# Editing a nanobody against a Haladaptatus DUF7344 protein

The target is a DUF7344 domain-containing protein from Haladaptatus.

Target sequence: MQSSNDLNHRGTSDNRNRIISVEDVFEVLTAPERRAVLYVLCRRQKPMAVEELSEDVASVQIGNARDTPERLITSLRHVHLPKLEQFSLVQYDCDSNSVEINRLPLRLKRYLRFTAEDELGVCSEDATA

Starting nanobody, numbered sequentially along the chain: QVQLQESGGGLVQAGGSLRLSCVASGRTDGGKNIVWFRQAPGKERKFVAAIVGDETFYAESVKGRFTISRDNAKNTVHLQMNSLKPEDTAVYYCHSYGGGPFVDYWGKGTQVTVSS

Computed backbone of the complex, before any changes:
């Protein structure tokens, strides 16, 4: 007969194997706030309050066009975090006002490495070299 | 500080070709991260192709027909568009993302019209 170690997960085995379209990747990357959110969350790897996230995002963006802290929090809550959640890149809990990064698709991680090198002035991987 | 200028649009018959150019002035990275978007009348702006560092990316609808490339001499990125179809009719915009300090720049757009 068949093995007992099946099978019930073969259709949805791993979020990292989920294919995100190139169109969706570049739609996500059109907003500097969303890029900054992803950089911060990838570094932290833990749930964050939206207020804490907004502070870290603002810190990463120092020297650029920027909103006031209040406008940044508003745009994160109503525009950027919902958009990222739409693509399943984060889990955003409005009730607890917290956000956590999901395992990102490999395609998106590749593209983030390229943008991080340009925007942060460092390689996104370990720079033992 | 950064200005993006598209050129090369025009009217072409289906099956024809156009070559768009995006010149980035004021940038030190020479247009390293350039993305082309297009917007058909009454539609949202949609991704077409990108060149990020040495890597290129294409929307499924243009794969095999469009080629994005960087000119060795400069701050210019080209979009070679072959086998054009009426559904490629749109205003084409170049966009700089991740190139520099968290600012996004958009060109004014260049019209591409593909007649059947």
């Amino acid at each position: 007969m068949q093995s007992s170690n099946d099978l019930n997960h073969r259709g949805t085995s791993d979020n990292r194997n989920r294919i995100i379209s190139v169109e969706d990747v570049f739609e996500v990357l059109t907003a500097p706030e969303r890029r900054a959110v992803l950089y911060v969350l990838c570094r932290r790897q833990k749930p964050m309050a939206v207020e804490e996230l907004s502070e870290d995002v603002a810190s990463v963006q120092i020297g650029n066009a920027r909103d006031t802290p209040e406008r940044l929090i508003t745009s994160l809550r109503h525009v950027h975090l919902p958009k990222l959640e739409q693509f399943s890149l984060v889990q955003y809990d409005c009730d607890s006002n917290s956000v956590e990064i999901n395992r990102l698709p490999l395609r998106l991680k590749r593209y983030l490495r390229f943008t991080a090198e340009d925007e942060l002035g460092v390689c996104s991987e370990d720079a033992t070299a | 500080q950064v200005q993006l200028q598209e050129s090369g649009g025009g009217l072409v018959q289906a099956g024809g070709s156009l070559r768009l150019s995006c010149v980035a002035s004021g940038r030190t990275d020479g247009g390293k991260n350039i993305v082309w978007f297009r917007q058909a009348p009454g539609k949202e702006r949609k991704f077409v192709a990108a060149i990020v560092g040495d890597e290129t990316f294409y929307a499924e609808s243009v794969k095999g027909r469009f080629t994005i490339s960087r000119d060795n001499a400069k701050n210019t990125v080209h979009l070679q568009m072959n086998s054009l179809k009426p559904e490629d009719t749109a205003v084409y915009y170049c966009h700089s993302y991740g190139g520099g300090p968290f600012v996004d720049y958009w060109g004014k757009g260049t019209q591409v019209t593909v007649s059947s």

Every structure and binding outcome here comes from computation, not experiment.

## F57N/Y97D

Two binder aromatics become small and polar: F57 in CDR2, which lies against target F26 and Y111, and Y97 in CDR3, which covers target F26, L29, R35 and T115. Computed binding goes down, and the starting design stays. The variant cannot be placed reliably, probably because asparagine and aspartate cover this largely nonpolar surface poorly.

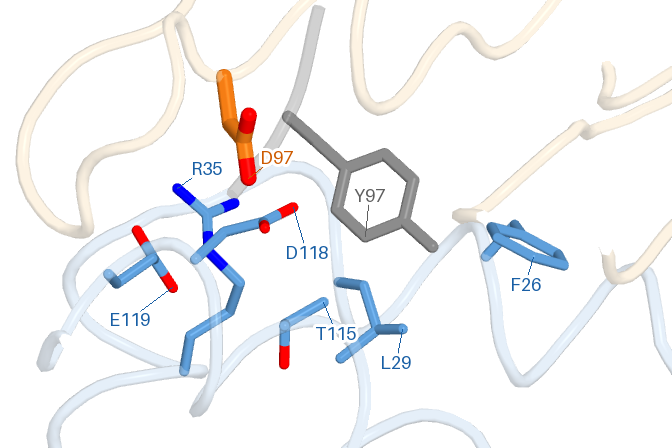
Y97D, overlaid on the earlier pose near target F26, L29 and R35, with the old side chain gray, the new one orange and target residues blue. These views use one predicted model apiece and draw its polar contacts as dashes; the text follows the consensus of the predictions, so the two can differ.

## N33I/Y97V

In CDR1, N33 hydrogen-bonds to target D118, while binder Y97 spans the patch around target L29. The modelled interface improves, making this the best design so far.

I33 meets target F26, Y111 and F114, and V97 keeps target L29. Binder V52 gains target Y111, while binder F102 trades target A36, Y39 and V60 for I62. Covering aromatic rings with a branched hydrocarbon plausibly outweighs the lost hydrogen bond, though either edit could be responsible.

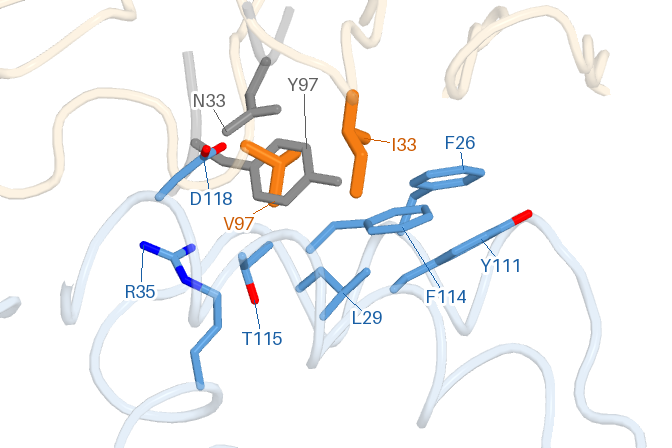
N33I/Y97V among target F26, L29, Y111 and F114.

## V103T/D104L

Neither V103 nor D104, both in CDR3, has a steady target contact in the best design so far. The pair of edits is predicted to boost binding and is carried forward with N33I/Y97V.

T103 rests against target R35 and hydrogen-bonds to it, and L104 reaches target G63. Binder K32 gains a backbone hydrogen bond to target D118, while binder H95 and F102 lose target T30 and I62, respectively. Threonine offers a hydroxyl on a valine-like frame, which likely suits arginine, but leucine may contribute too.

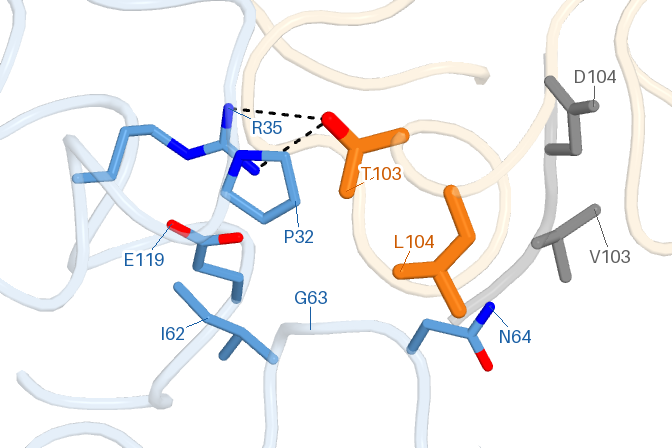
V103T/D104L near target P32, R35 and G63.

## I33Y/G98W

Binder I33 sits against target F26 and Y111, and G98 in CDR3 grazes target R35, T115, D118 and E119. With large rings at both positions, the modelled interaction gets much weaker, and the edits are dropped. No dependable pose emerges. Crowding is a likely cause, since even glycine already reaches the target.

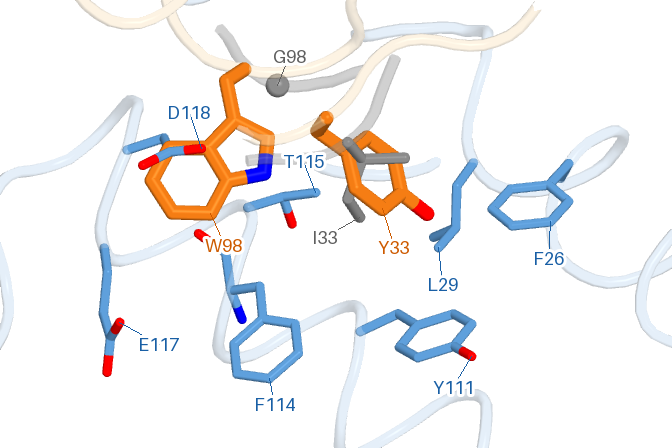
I33Y/G98W, overlaid on the earlier pose near target F26, F114 and D118.

## F57Y/G98N

Binder F57, which contacts target V22, F26 and Y111, gains a hydroxyl, and G98, skimming the target around T115, gains an amide side chain. Computed binding falls sharply, so neither edit is kept. The new contacts are uncertain. Position 98 may lack room, or the loop may need a backbone shape that favors glycine, although tyrosine could also cost something.

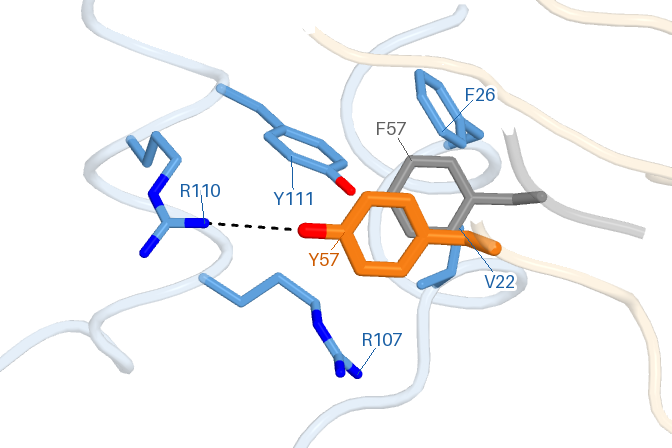
F57Y beside target V22, F26 and Y111.

## I33F/G98Y

Aromatics replace binder I33, on target F26 and Y111, and binder G98, close to target D118. The modelled interface deteriorates badly, leaving the best design so far unchanged. As with I33Y/G98W, the binder finds no settled position, which suggests too much bulk at one or both sites.

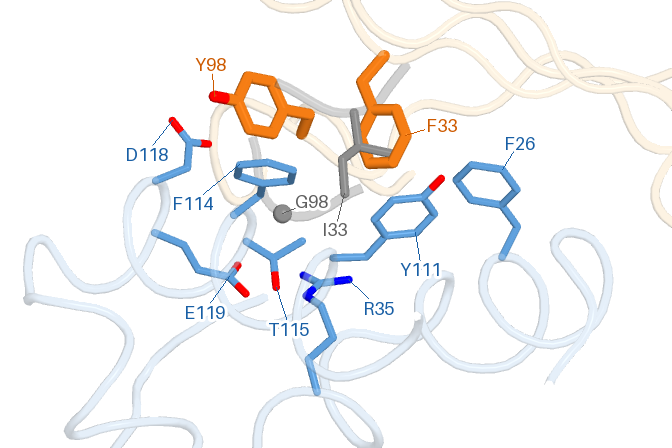
I33F/G98Y near target F26, Y111, T115 and D118.

## G31L/V97D

G31 in CDR1 only brushes target D118, and binder V97 leans on target L29. These edits are computed to be strongly unfavorable and are discarded. There is no trustworthy pose, just as with Y97D. Burying a carboxylate beside leucine would strip away its water, a plausible cost in both variants.

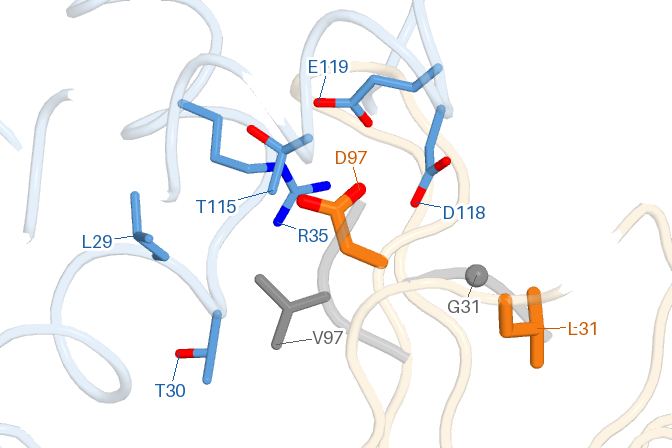
G31L/V97D, overlaid on the earlier pose near target L29, R35 and D118.

## I33N/V97Y

Binder I33, touching target F26 and Y111, and V97, touching target L29, return to their starting identities. The reversal is predicted to diminish binding greatly, so I33 and V97 stay. The variant has no reliable pose. This supports compact nonpolar residues here, but the contacts do not explain why the original pair gives a defined pose in the starting design and none alongside V103T/D104L.

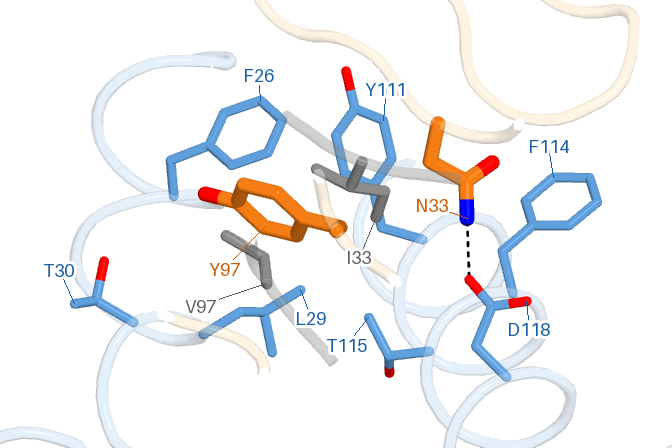
I33N/V97Y among target F26, L29, Y111 and D118.

## E55R/L104Y

E55 in CDR2 forms a salt bridge with target R110, and binder L104 lies against target G63. Computed binding goes down steeply, and the pair is set aside. No convincing complex is modelled. Arginine at 55 would turn attraction to target R110 into repulsion, a likely penalty, though the larger residue at 104 may add to it.

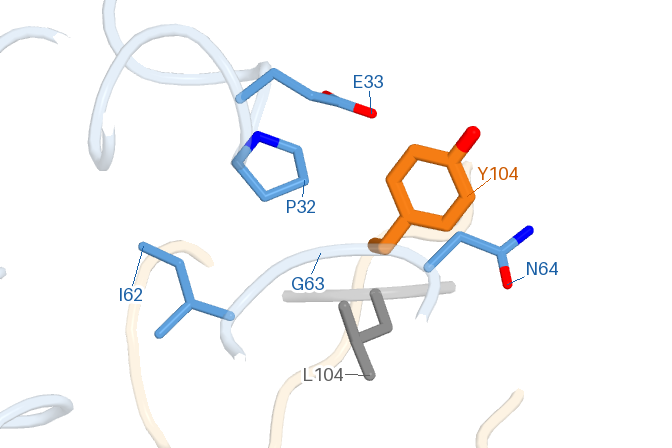
L104Y near target P32, I62 and G63.

## F57Y/L104D

Binder F57 touches target V22, F26 and Y111, while binder L104 touches target G63. The modelled interaction gets weaker, and both edits are left behind.

Y57 keeps target V22 and Y111 and hydrogen-bonds to the latter, but leaves F26. D104 contacts target P32. Binder T103 loses its hold on target R35, and binder K32 loses its backbone bond to target D118. The new hydrogen bond apparently cannot repay these losses. F57Y/G98N fares worse still, which points toward position 98 being sensitive.

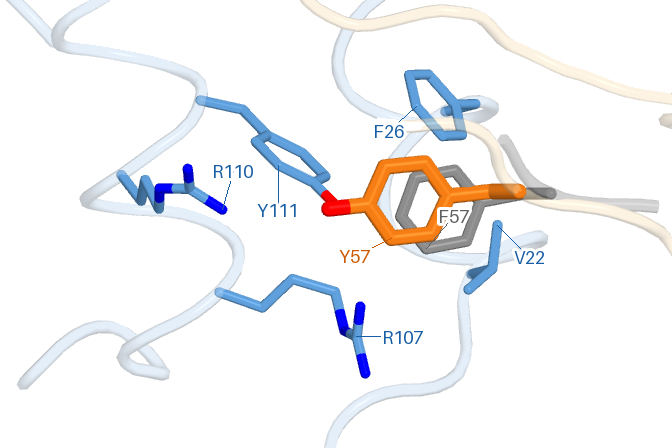
F57Y with target V22, F26, R107 and Y111.

## G31L/G98E

Both binder glycines lightly touch target D118, and G98 also borders target R35, T115 and E119. The modelled interface deteriorates severely, so the glycines remain. Without a reliable pose the cause is uncertain, but glutamate would bring both bulk and negative charge close to acidic target residues.

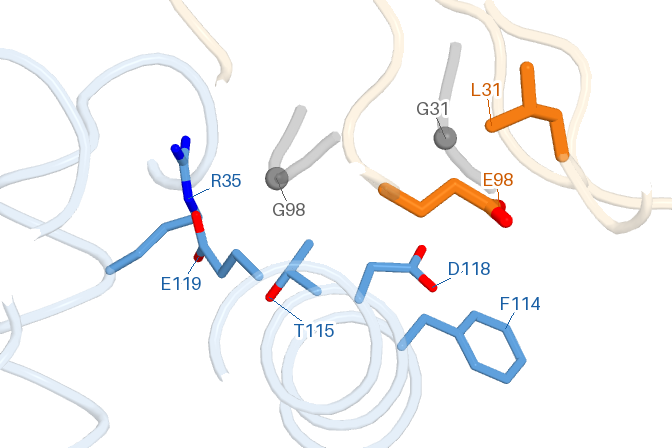
G31L/G98E near target T115, D118 and E119.

## G31R/K32Y

In CDR1, G31 grazes target D118, while K32 lies on target F114 and makes a backbone hydrogen bond to D118. The variant is computed to be highly unfavorable and is not kept.

R31 only skims target F114, and Y32 has no lasting contact. Binder G99 gains a backbone bond to target D118, but binder I33 and V52 lose target Y111 and F114, respectively. Lysine probably suits this spot because its flexible chain can lie on a ring while its charge faces nearby acids.

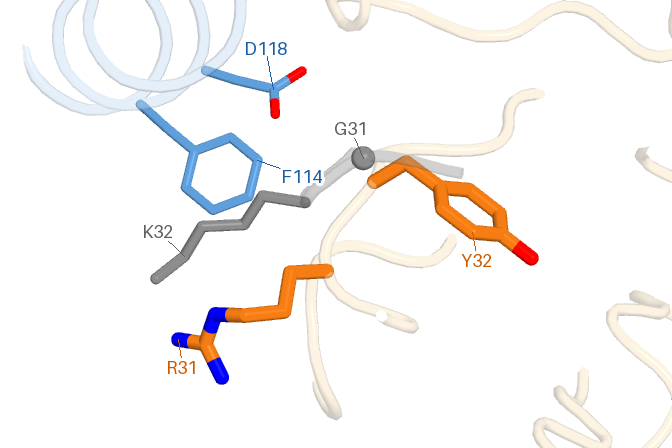
G31R/K32Y beside target F114 and D118.

## I33V/F57K

Binder I33 and F57 both contact target F26 and Y111, and F57 also reaches target V22. Computed binding goes up, and this becomes the best design so far.

V33 touches target F26 and T115. K57 keeps target V22 but sits near the like charge of target R107. Binder K32, F37 and V97 gain packing against target D118, F26 and T115, respectively, while binder V52 loses target F26. The smaller valine may let its neighbors settle closer. Whether lysine helps or is merely tolerated is unresolved, but position 57 evidently does not require a ring.

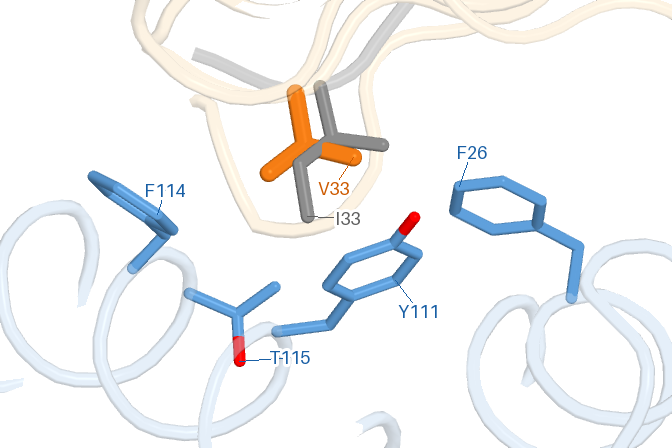
I33V among target F26, Y111, F114 and T115.

## V97I/G98E

Binder V97 now nestles among target F26, L29, R35 and T115, and G98 still skirts target D118 and E119. The modelled interaction becomes far weaker, and the edits are rejected. The binder cannot be placed with confidence. Isoleucine may overfill its site, but glutamate is the likelier cause, since every variant replacing G98 suffers a large predicted loss.

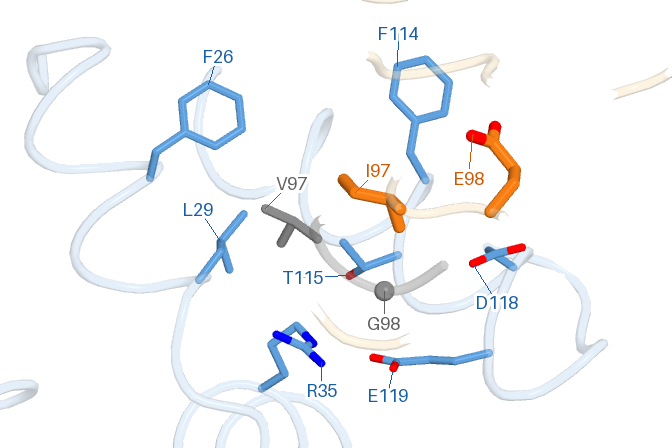
V97I/G98E near target L29, T115, D118 and E119.

## G53F/E55S

In CDR2, G53 makes glancing contact with target F114, and E55 pairs with target R110. This combination is predicted to diminish binding markedly and is not adopted. No clear pose results. Serine cannot form the salt bridge, and phenylalanine may crowd target F114, so either could explain the loss.

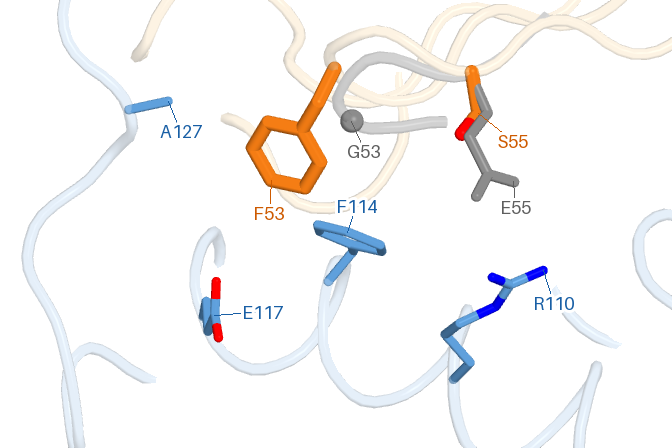
G53F/E55S, overlaid on the earlier pose near target R110 and F114.

## The design carrying N33V/F57K/Y97V/V103T/D104L

The best design overall comes from the I33V/F57K variant. Its computed binding is far better than that of the starting design, and its interface is predicted with confidence.

Final sequence: QVQLQESGGGLVQAGGSLRLSCVASGRTDGGKVIVWFRQAPGKERKFVAAIVGDETKYAESVKGRFTISRDNAKNTVHLQMNSLKPEDTAVYYCHSVGGGPFTLYWGKGTQVTVSS

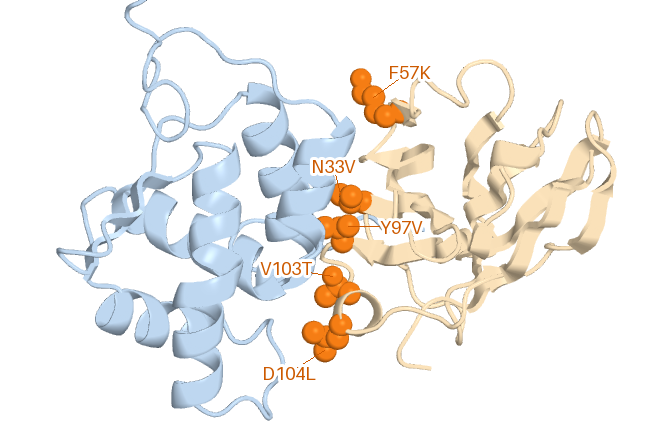
The whole final complex, with the target pale blue, the binder pale orange and side chains that differ from the start as orange spheres.

## What this target wants from a binder

The predictions favor a nonpolar core over target F26, supplied by binder V33, V35, F37, F47, A50 and V97, with binder V52 covering target Y111 and F114. Compact branched residues fare best at the edited core positions: valine or isoleucine at 33 and valine at 97.

Around that core, they favor polar partners: binder K32 for target E117 and D118, binder E55 for target R110, and binder T103 for target R35. Binder K57 and L104 accompany predicted gains, though their own roles are less clear.

The predictions argue against aromatics at binder positions 32 and 33, aspartate at 97, loss of the acid at 55, and replacing the glycines at 31, 53 and especially 98. Because every variant changes two residues, each single-position preference remains an inference.